# A nanobody against a Bacillota RCK N-terminal domain-containing protein

The starting design is a nanobody (VHH) modeled against an RCK N-terminal domain-containing protein from Bacillota, possibly a single domain of it. Structures and outcomes here are computed, so every statement about binding is a prediction rather than a measurement.

Target: MEKSQEFILVSAPNKAGEEFIRQLIFKRISFVAIANNRVEQERLHELGCTNMILIDTRDEQTWIIPEFPVSKVFLFESSLNLCCRYLRICRTWTTESIYVITHSSNPRLIYKGLGADVVLHTNHHQVSFLISSIVS

Starting design: QVQLQESGGGLVQAGGSLRLSCAASGISISGINLAWYRQTPGKQRERIAIIYSNGRTFYVDSVKGRFTISRDDAKNTMYLQMNSLIPEDTAVYYCNLGAWIGEIYRKFWGRGTQVTVSS

Predicted complex (target, then binder):
Amino acid sequence: MEKSQEFILVSAPNKAGEEFIRQLIFKRISFVAIANNRVEQERLHELGCTNMILIDTRDEQTWIIPEFPVSKVFLFESSLNLCCRYLRICRTWTTESIYVITHSSNPRLIYKGLGADVVLHTNHHQVSFLISSIVS
Amino acid sequence: QVQLQESGGGLVQAGGSLRLSCAASGISISGINLAWYRQTPGKQRERIAIIYSNGRTFYVDSVKGRFTISRDDAKNTMYLQMNSLIPEDTAVYYCNLGAWIGEIYRKFWGRGTQVTVSS
Repeated sequence: MEKSQEFILVSAPNKAGEEFIRQLIFKRISFVAIANNRVEQERLHELGCTNMILIDTRDEQTWIIPEFPVSKVFLFESSLNLCCRYLRICRTWTTESIYVITHSSNPRLIYKGLGADVVLHTNHHQVSFLISSIVS
Repeated sequence: QVQLQESGGGLVQAGGSLRLSCAASGISISGINLAWYRQTPGKQRERIAIIYSNGRTFYVDSVKGRFTISRDDAKNTMYLQMNSLIPEDTAVYYCNLGAWIGEIYRKFWGRGTQVTVSS
């Protein structure tokens, strides 16, 4: 019998994503981080993430629907290919909005086609407005 | 062409029950996650229940224990059994799915069905 608390998912392989996570922790907003490998898992743990899932984006056996309901997903882009693989995986986990945060303008249509609801270009200092999308 | 059609809404007294149906056409719902949303005037549409392709379900606290989402993949239909209705359940109810159409992910919504719970 499952509780109905939904969790935000965050993939944060870059500095903007780390800042977003720091703000979530500071504001005591519940979330689950996605790690693509053990090195990333250790780095997220050092940031203070205590709630993580480990996904190998190249091993479909690891793409199991989480034990908890997923609400919004925030994917911070490190590369086009990794972000696209995350989109394909996470799109099947939620009916809610998936945000892609990119430093580049050029792959927006690719991300939208893969199911990103919002694609944002941002400098690393401007992630606090994303917090408003969660609390509002 | 994918279409979703809700039915089963209406006026009901508090404490009553309704069963909503969502019939899909143009796509098989097998292998697809399905959700019910609702919207009250002046508020954003909110997801209240989801049923995954593997049969796992989740509910928001405000409906948990009162509402039951189910699916019948052979009839290409999703249901929402709504019991112990209260006036706060008054809203337009929408069914929702997302699916791959070729390499493009598309979200589909029904037109909505009004549920009105009188005191």

Numbering is sequential along each chain, not an antibody scheme, and residues are the binder's unless marked as the target's. CDR2 lies along the target's Ile65–Pro69 loop. CDR1 and framework residues Tyr37 and Arg47 meet target Thr92–Glu96, while CDR3 covers target Arg88, Arg91 and Gly113–Asp117. Each step is compared with the parent sequence, the best design so far.

## Step 1

Changing CDR2 arginine 56 to histidine underperforms in silico. Arg56 hydrogen-bonds to the backbone of target Pro66, whereas the shorter histidine rests against target Met1 and Lys3. Tyr52 also loses its hold on target Ile65 and Trp93, suggesting that the loop shifts.

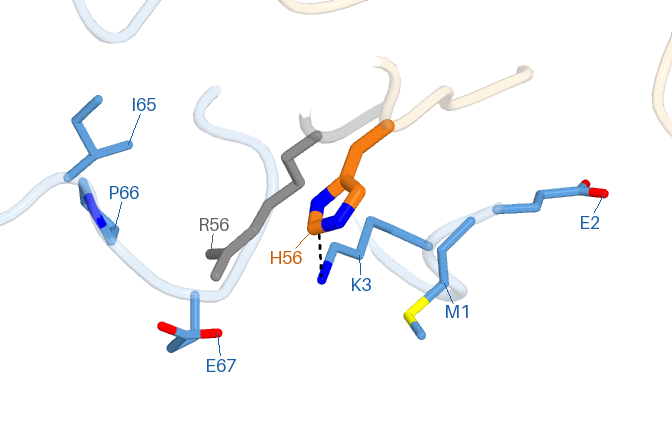
Arginine 56 to histidine near target Met1, Lys3 and Pro66, with the old side chain gray, the new one orange and target residues blue. Each close-up shows one of several predicted models, with close polar atoms joined by dashes; the description keeps to bonds found in a majority of the models.

## Step 2

With arginine 56 to isoleucine, the design ranks lower. Isoleucine only grazes target Glu67, and its nonpolar side chain cannot replace the hydrogen bond to target Pro66.

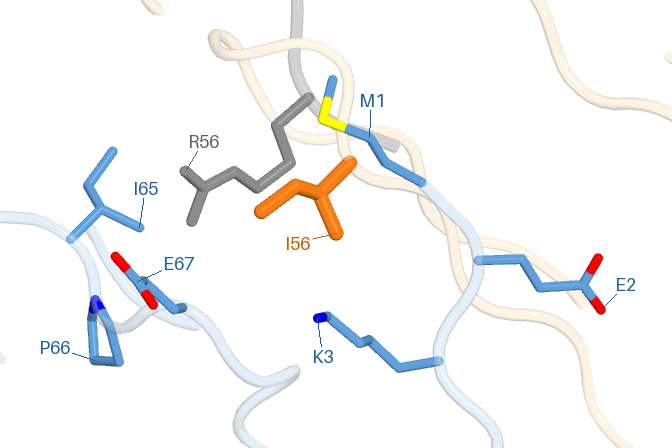
Arginine 56 to isoleucine beside target Pro66 and Glu67.

## Step 3

Phenylalanine 58 to arginine, also in CDR2, ranks below the parent sequence. The original ring lies against target Phe68 and Pro69. Arginine keeps the proline contact and bonds to the backbone of target Glu67, which apparently does not repay the lost packing.

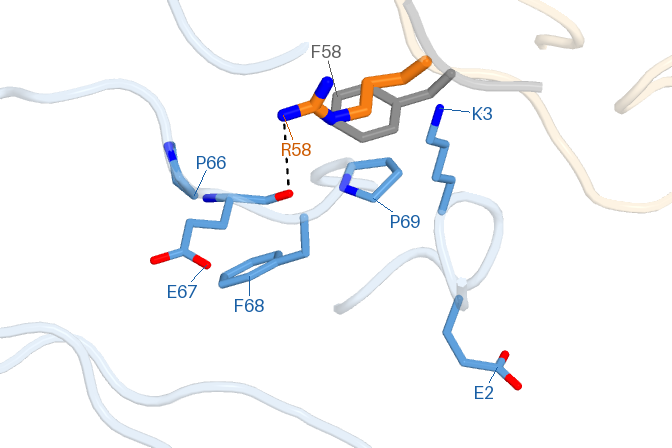
Phenylalanine 58 to arginine beside target Glu67, Phe68 and Pro69.

## Step 4

Combining phenylalanine 58 to tryptophan with CDR3 lysine 107 to leucine ranks far lower. No reliable binding geometry emerges. Leucine cannot reproduce the lysine's salt bridge to target Asp117 or its bond to the target Thr95 backbone, but the bulkier tryptophan could also be responsible.

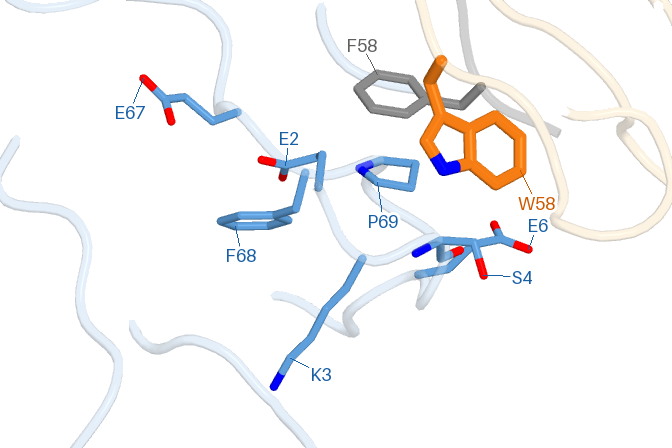
Phenylalanine 58 to tryptophan near target Phe68 and Pro69.

## Step 5

Phenylalanine 58 to isoleucine underperforms in silico. Isoleucine touches target Glu6 and Pro69 but leaves target Phe68, and Arg47 loses its bond to the target Val70 backbone. Hydrophobicity alone seems insufficient here.

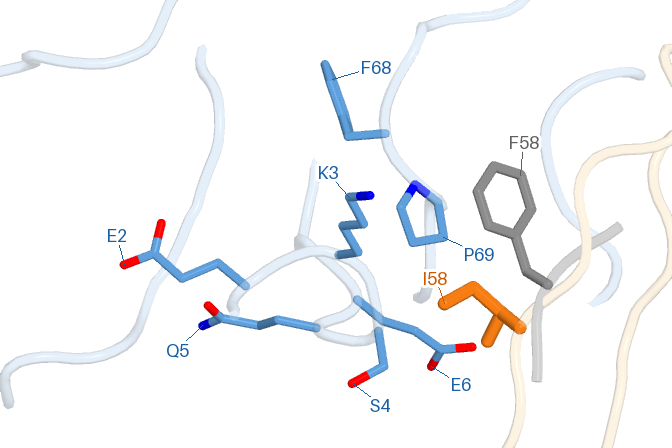
Phenylalanine 58 to isoleucine among target Glu6, Phe68 and Pro69.

## Step 6

Together, phenylalanine 58 to aspartate and CDR3 tryptophan 100 to tyrosine outperform the parent sequence in silico, and both carry forward. Asp58 retains only the contact with target Pro69. Tyr100 gives up the tryptophan's packing against target Arg88 and Arg91, but stays on target Leu114 and adds a hydrogen bond to its backbone. That bond is a plausible benefit, though neither edit is isolated.

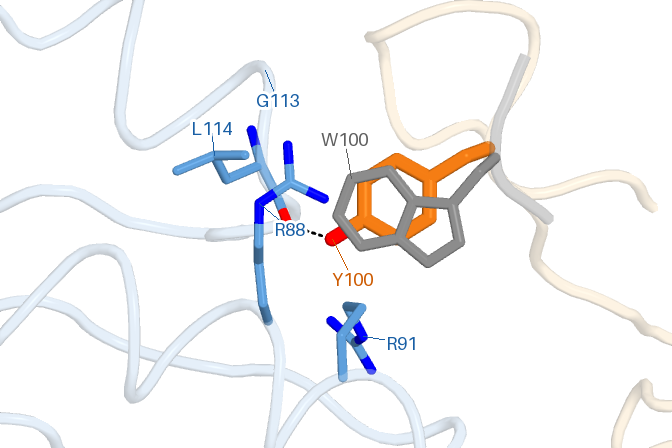
Tryptophan 100 to tyrosine near target Arg88, Arg91 and Leu114.

## Step 7

Arginine 56 to asparagine plus aspartate 58 to glutamate ranks much lower. In this parent sequence, Arg56 bonds to the backbone of target Pro66 and Phe68 and lies against target Glu67. Asparagine keeps none of this, while Glu58 still touches target Pro69, making position 56 the likelier cause.

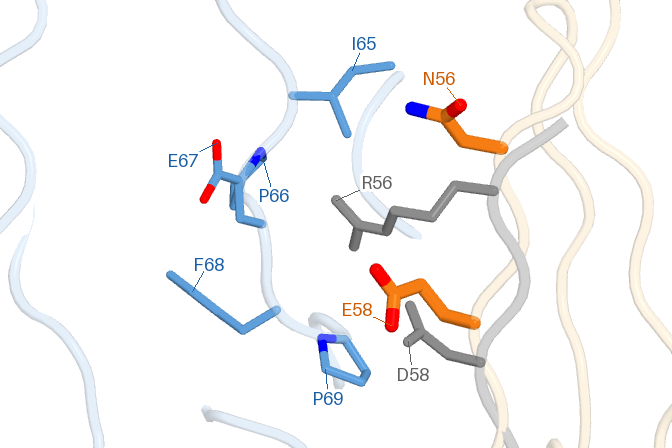
Arginine 56 to asparagine and aspartate 58 to glutamate along target Ile65–Pro69.

## Step 8

In CDR1, asparagine 33 to valine ranks higher and joins the parent sequence. A hydrogen bond to the target Thr92 backbone gives way to packing against target Thr95, and Tyr105 gains a bond to target Arg91. A small nonpolar side chain may suit the threonine's methyl group, and costs less to bury than an amide.

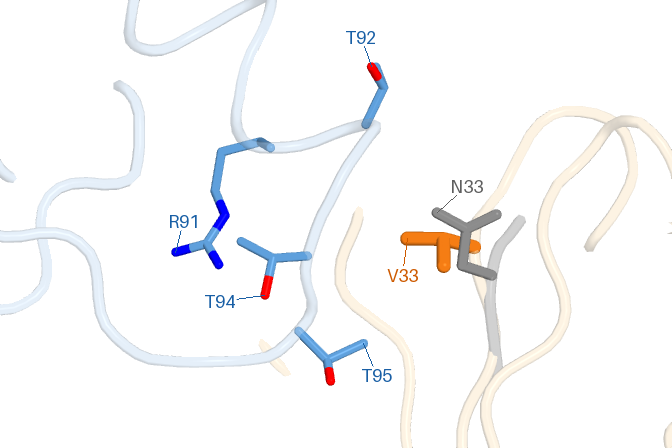
Asparagine 33 to valine beside target Thr92, Thr94 and Thr95.

## Step 9

Arginine 56 to glutamine underperforms by a wide margin in silico. Glutamine preserves the bond to target Pro66 but loses the packing against target Glu67. That bond is therefore not enough, and arginine's length and positive charge beside an acidic residue probably matter too.

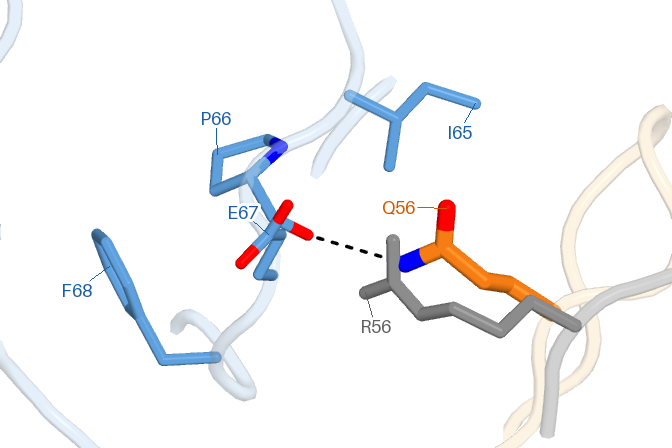
Arginine 56 to glutamine beside target Pro66 and Glu67.

## Step 10

The design ranks lower with CDR2 tyrosine 52 to phenylalanine. The ring stays on target Ile65 and adds target Trp93, while Tyr105 loses its bond to target Arg91. The missing hydroxyl has no bond to lose in this parent sequence, so the contacts offer no clear explanation.

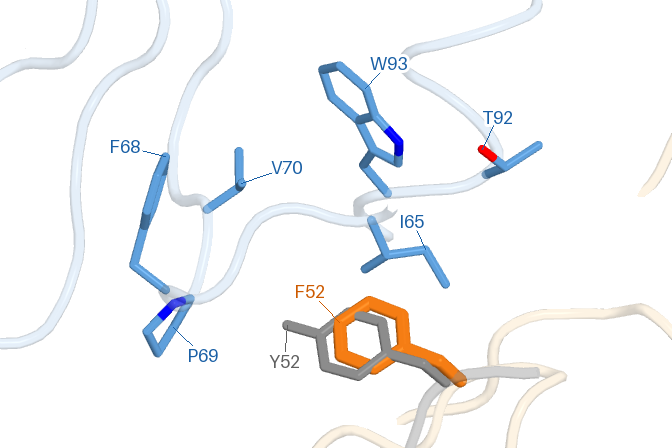
Tyrosine 52 to phenylalanine near target Ile65 and Trp93.

## Step 11

Tyrosine 100 to tryptophan, paired with lysine 107 to arginine, ranks far lower. Tryptophan regains target Arg88 and Arg91 but forfeits the backbone bond to target Leu114. Arg107 keeps the salt bridge to target Asp117 and adds a bond to the target Glu96 backbone, yet its larger charged group sits near the positive target Arg91. Either edit could account for the drop.

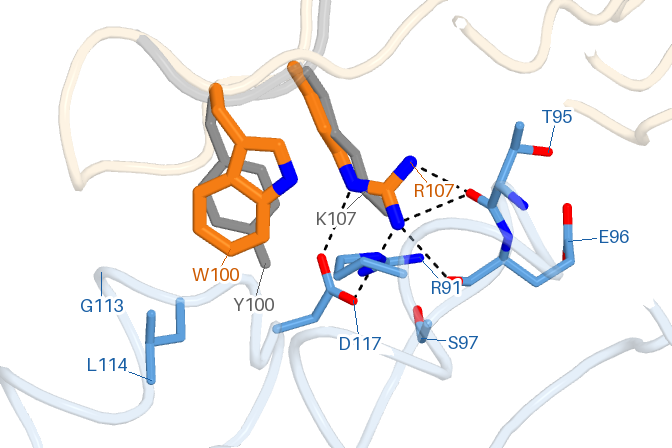
Lysine 107 to arginine and tyrosine 100 to tryptophan near target Arg91, Leu114 and Asp117.

## Step 12

The CDR2 edits isoleucine 50 to valine and asparagine 54 to aspartate strongly underperform in silico. Valine loses a faint contact with target Trp93, and position 54 brushes target Ile65 both before and after. Such small differences do not explain the result, though a new negative charge near an acidic target loop might contribute.

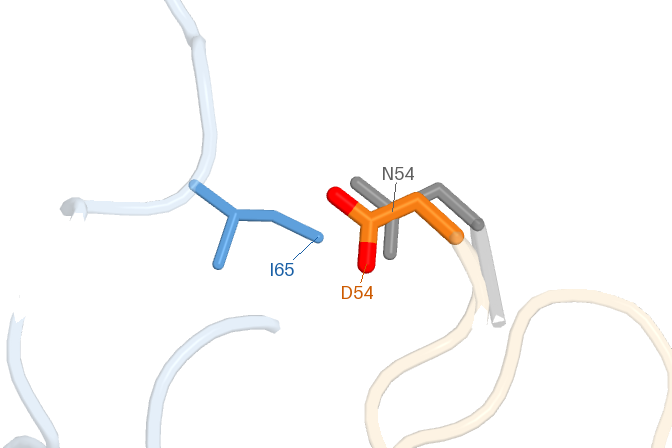
Asparagine 54 to aspartate beside target Ile65.

## Step 13

Changing tyrosine 100 to proline and tyrosine 105 to asparagine ranks far below the parent sequence. The complex can no longer be modeled with confidence. These CDR3 rings together cover target Arg91, Leu114 and Gly115, so removing both probably strips a central contact patch. Proline may also distort the loop.

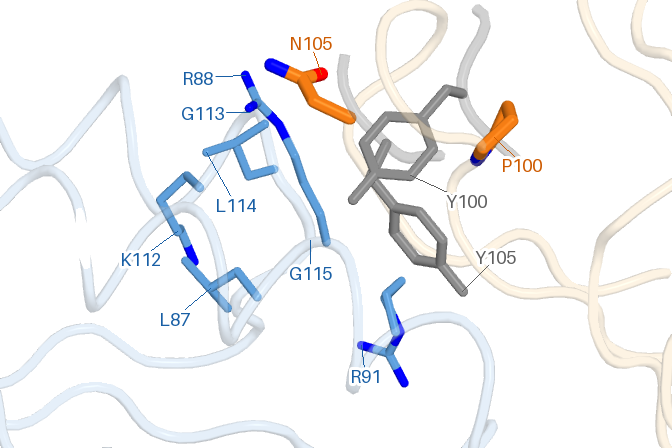
Tyrosine 105 to asparagine and tyrosine 100 to proline near target Arg91 and Gly113–Gly115.

## Step 14

Aspartate 58 to phenylalanine with CDR3 glycine 102 to aspartate ranks about level, and neither is kept. Phe58 recovers target Phe68 alongside Pro69, while position 102 has no lasting contact in either form. The ring may add little, or Asp102 may offset it.

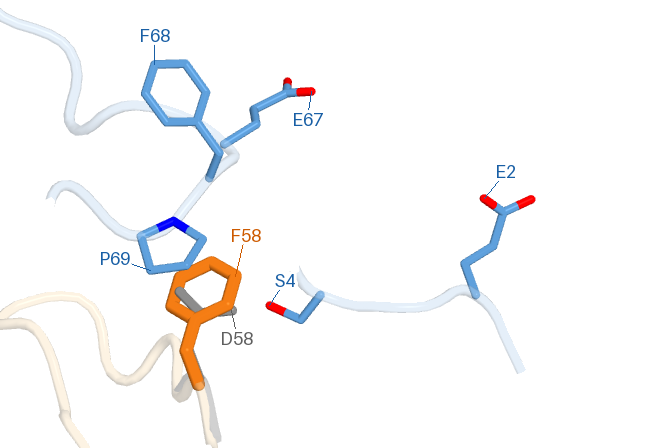
Aspartate 58 to phenylalanine beside target Phe68 and Pro69.

## Step 15

In CDR3, asparagine 96 to serine plus tyrosine 105 to phenylalanine underperforms in silico. Serine drops a light contact with target Thr95. Phe105 preserves the packing and the main-chain bond to target Gly113, but has no hydroxyl for target Arg91. Lys107 also loses its bond to the target Thr95 backbone, so several small losses may add up.

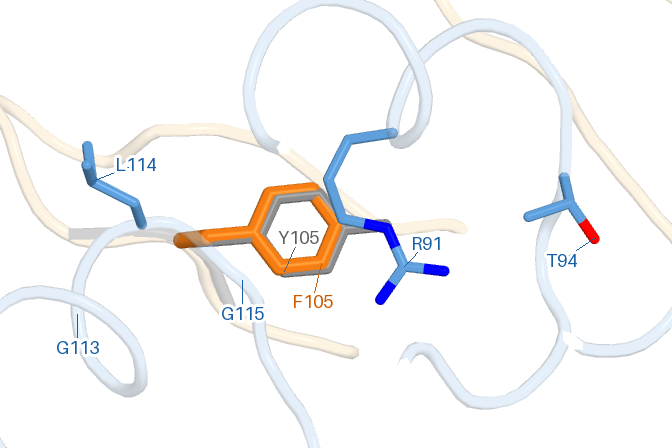
Tyrosine 105 to phenylalanine near target Arg91 and Gly113–Gly115.

## Step 16

With aspartate 58 to methionine and lysine 107 to tyrosine, the design ranks much lower. Its placement on the target becomes uncertain. As in step 4, the charge that pairs with target Asp117 is gone, but position 58 again changes too, leaving the cause unresolved.

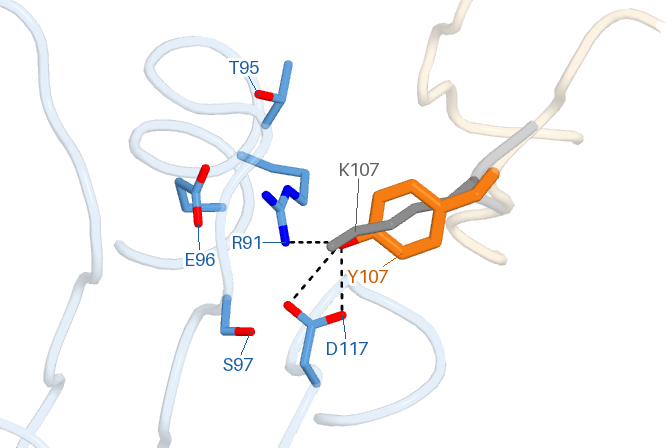
Lysine 107 to tyrosine near target Arg91, Thr95 and Asp117.

## Step 17

CDR3 glutamate 103 to aspartate leaves the ranking essentially unchanged and is not kept. Both acids form a salt bridge with target Arg88, so length appears unimportant. Tyr105 loses its bond to target Arg91 at no evident cost.

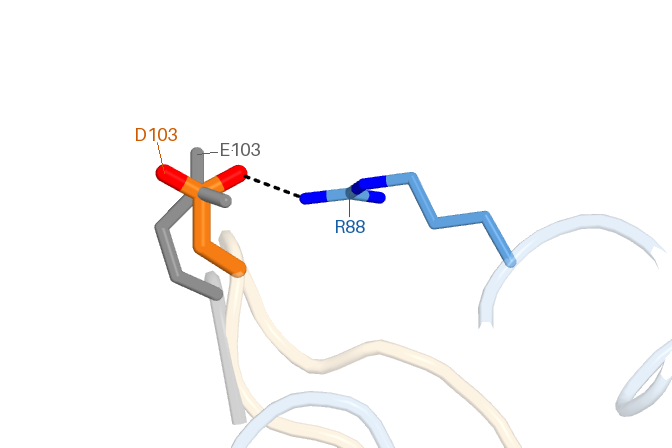
Glutamate 103 to aspartate beside target Arg88.

## Step 18

CDR1 isoleucine 32 to leucine with aspartate 58 to phenylalanine ranks higher, and both are kept. Phe58 extends the packing from target Pro69 to Glu67 and Phe68. Val33 gains target Thr94, Tyr52 gains target Trp93, and Ala35 and Arg47 leave target Thr95. Position 32 makes no stable contact either way, but since Phe58 brings no net gain in step 14, leucine may help indirectly by reshaping CDR1.

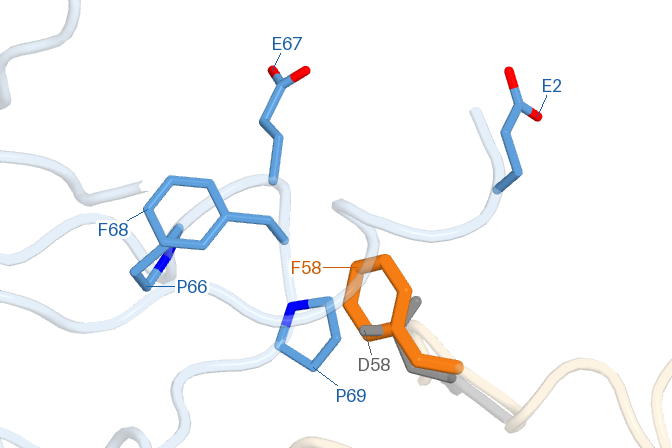
Aspartate 58 to phenylalanine against target Glu67, Phe68 and Pro69.

## The best design

The step 18 design is the best overall and ranks far higher than the start, with a confidently predicted interface. It carries Leu32, Val33 and Tyr100, with position 58 back at phenylalanine.

Final design: QVQLQESGGGLVQAGGSLRLSCAASGISISGLVLAWYRQTPGKQRERIAIIYSNGRTFYVDSVKGRFTISRDDAKNTMYLQMNSLIPEDTAVYYCNLGAYIGEIYRKFWGRGTQVTVSS

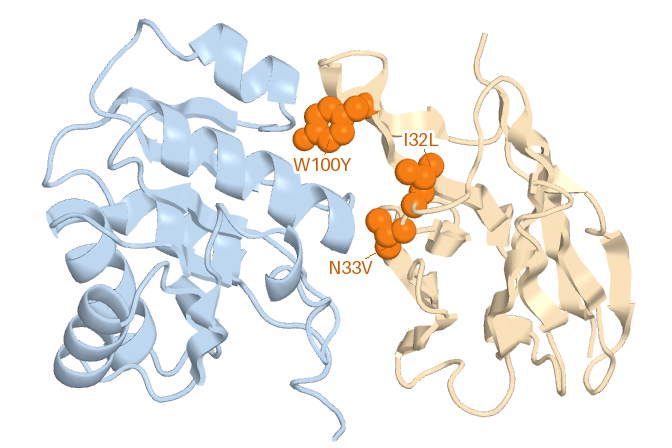
The whole final complex, with the target pale blue, the binder pale orange and side chains that differ from the start as orange spheres.

## What this target wants

Along the target's Ile65–Pro69 loop, the predictions favor tyrosine at 52 and the long, positive arginine at 56. Phenylalanine at 58 ranks above arginine or isoleucine, although aspartate is tolerated in combination.

Near target Thr94 and Thr95, they favor a small nonpolar valine at 33. Tyr37 and Arg47 supply polar contacts here, and Arg47 also pairs with target Glu6, though neither is varied.

In CDR3, the favored designs place tyrosines at 100 and 105 over target Arg91 and Gly113–Gly115, either acid at 103 facing target Arg88, and lysine at 107 facing target Asp117. The evidence for 100, 105 and 107 comes only from paired edits.

The predictions argue against shortening or neutralizing Arg56, removing both CDR3 tyrosines, or combining Val50 with Asp54. They also urge caution in replacing Lys107, since every pair that does so ranks far lower.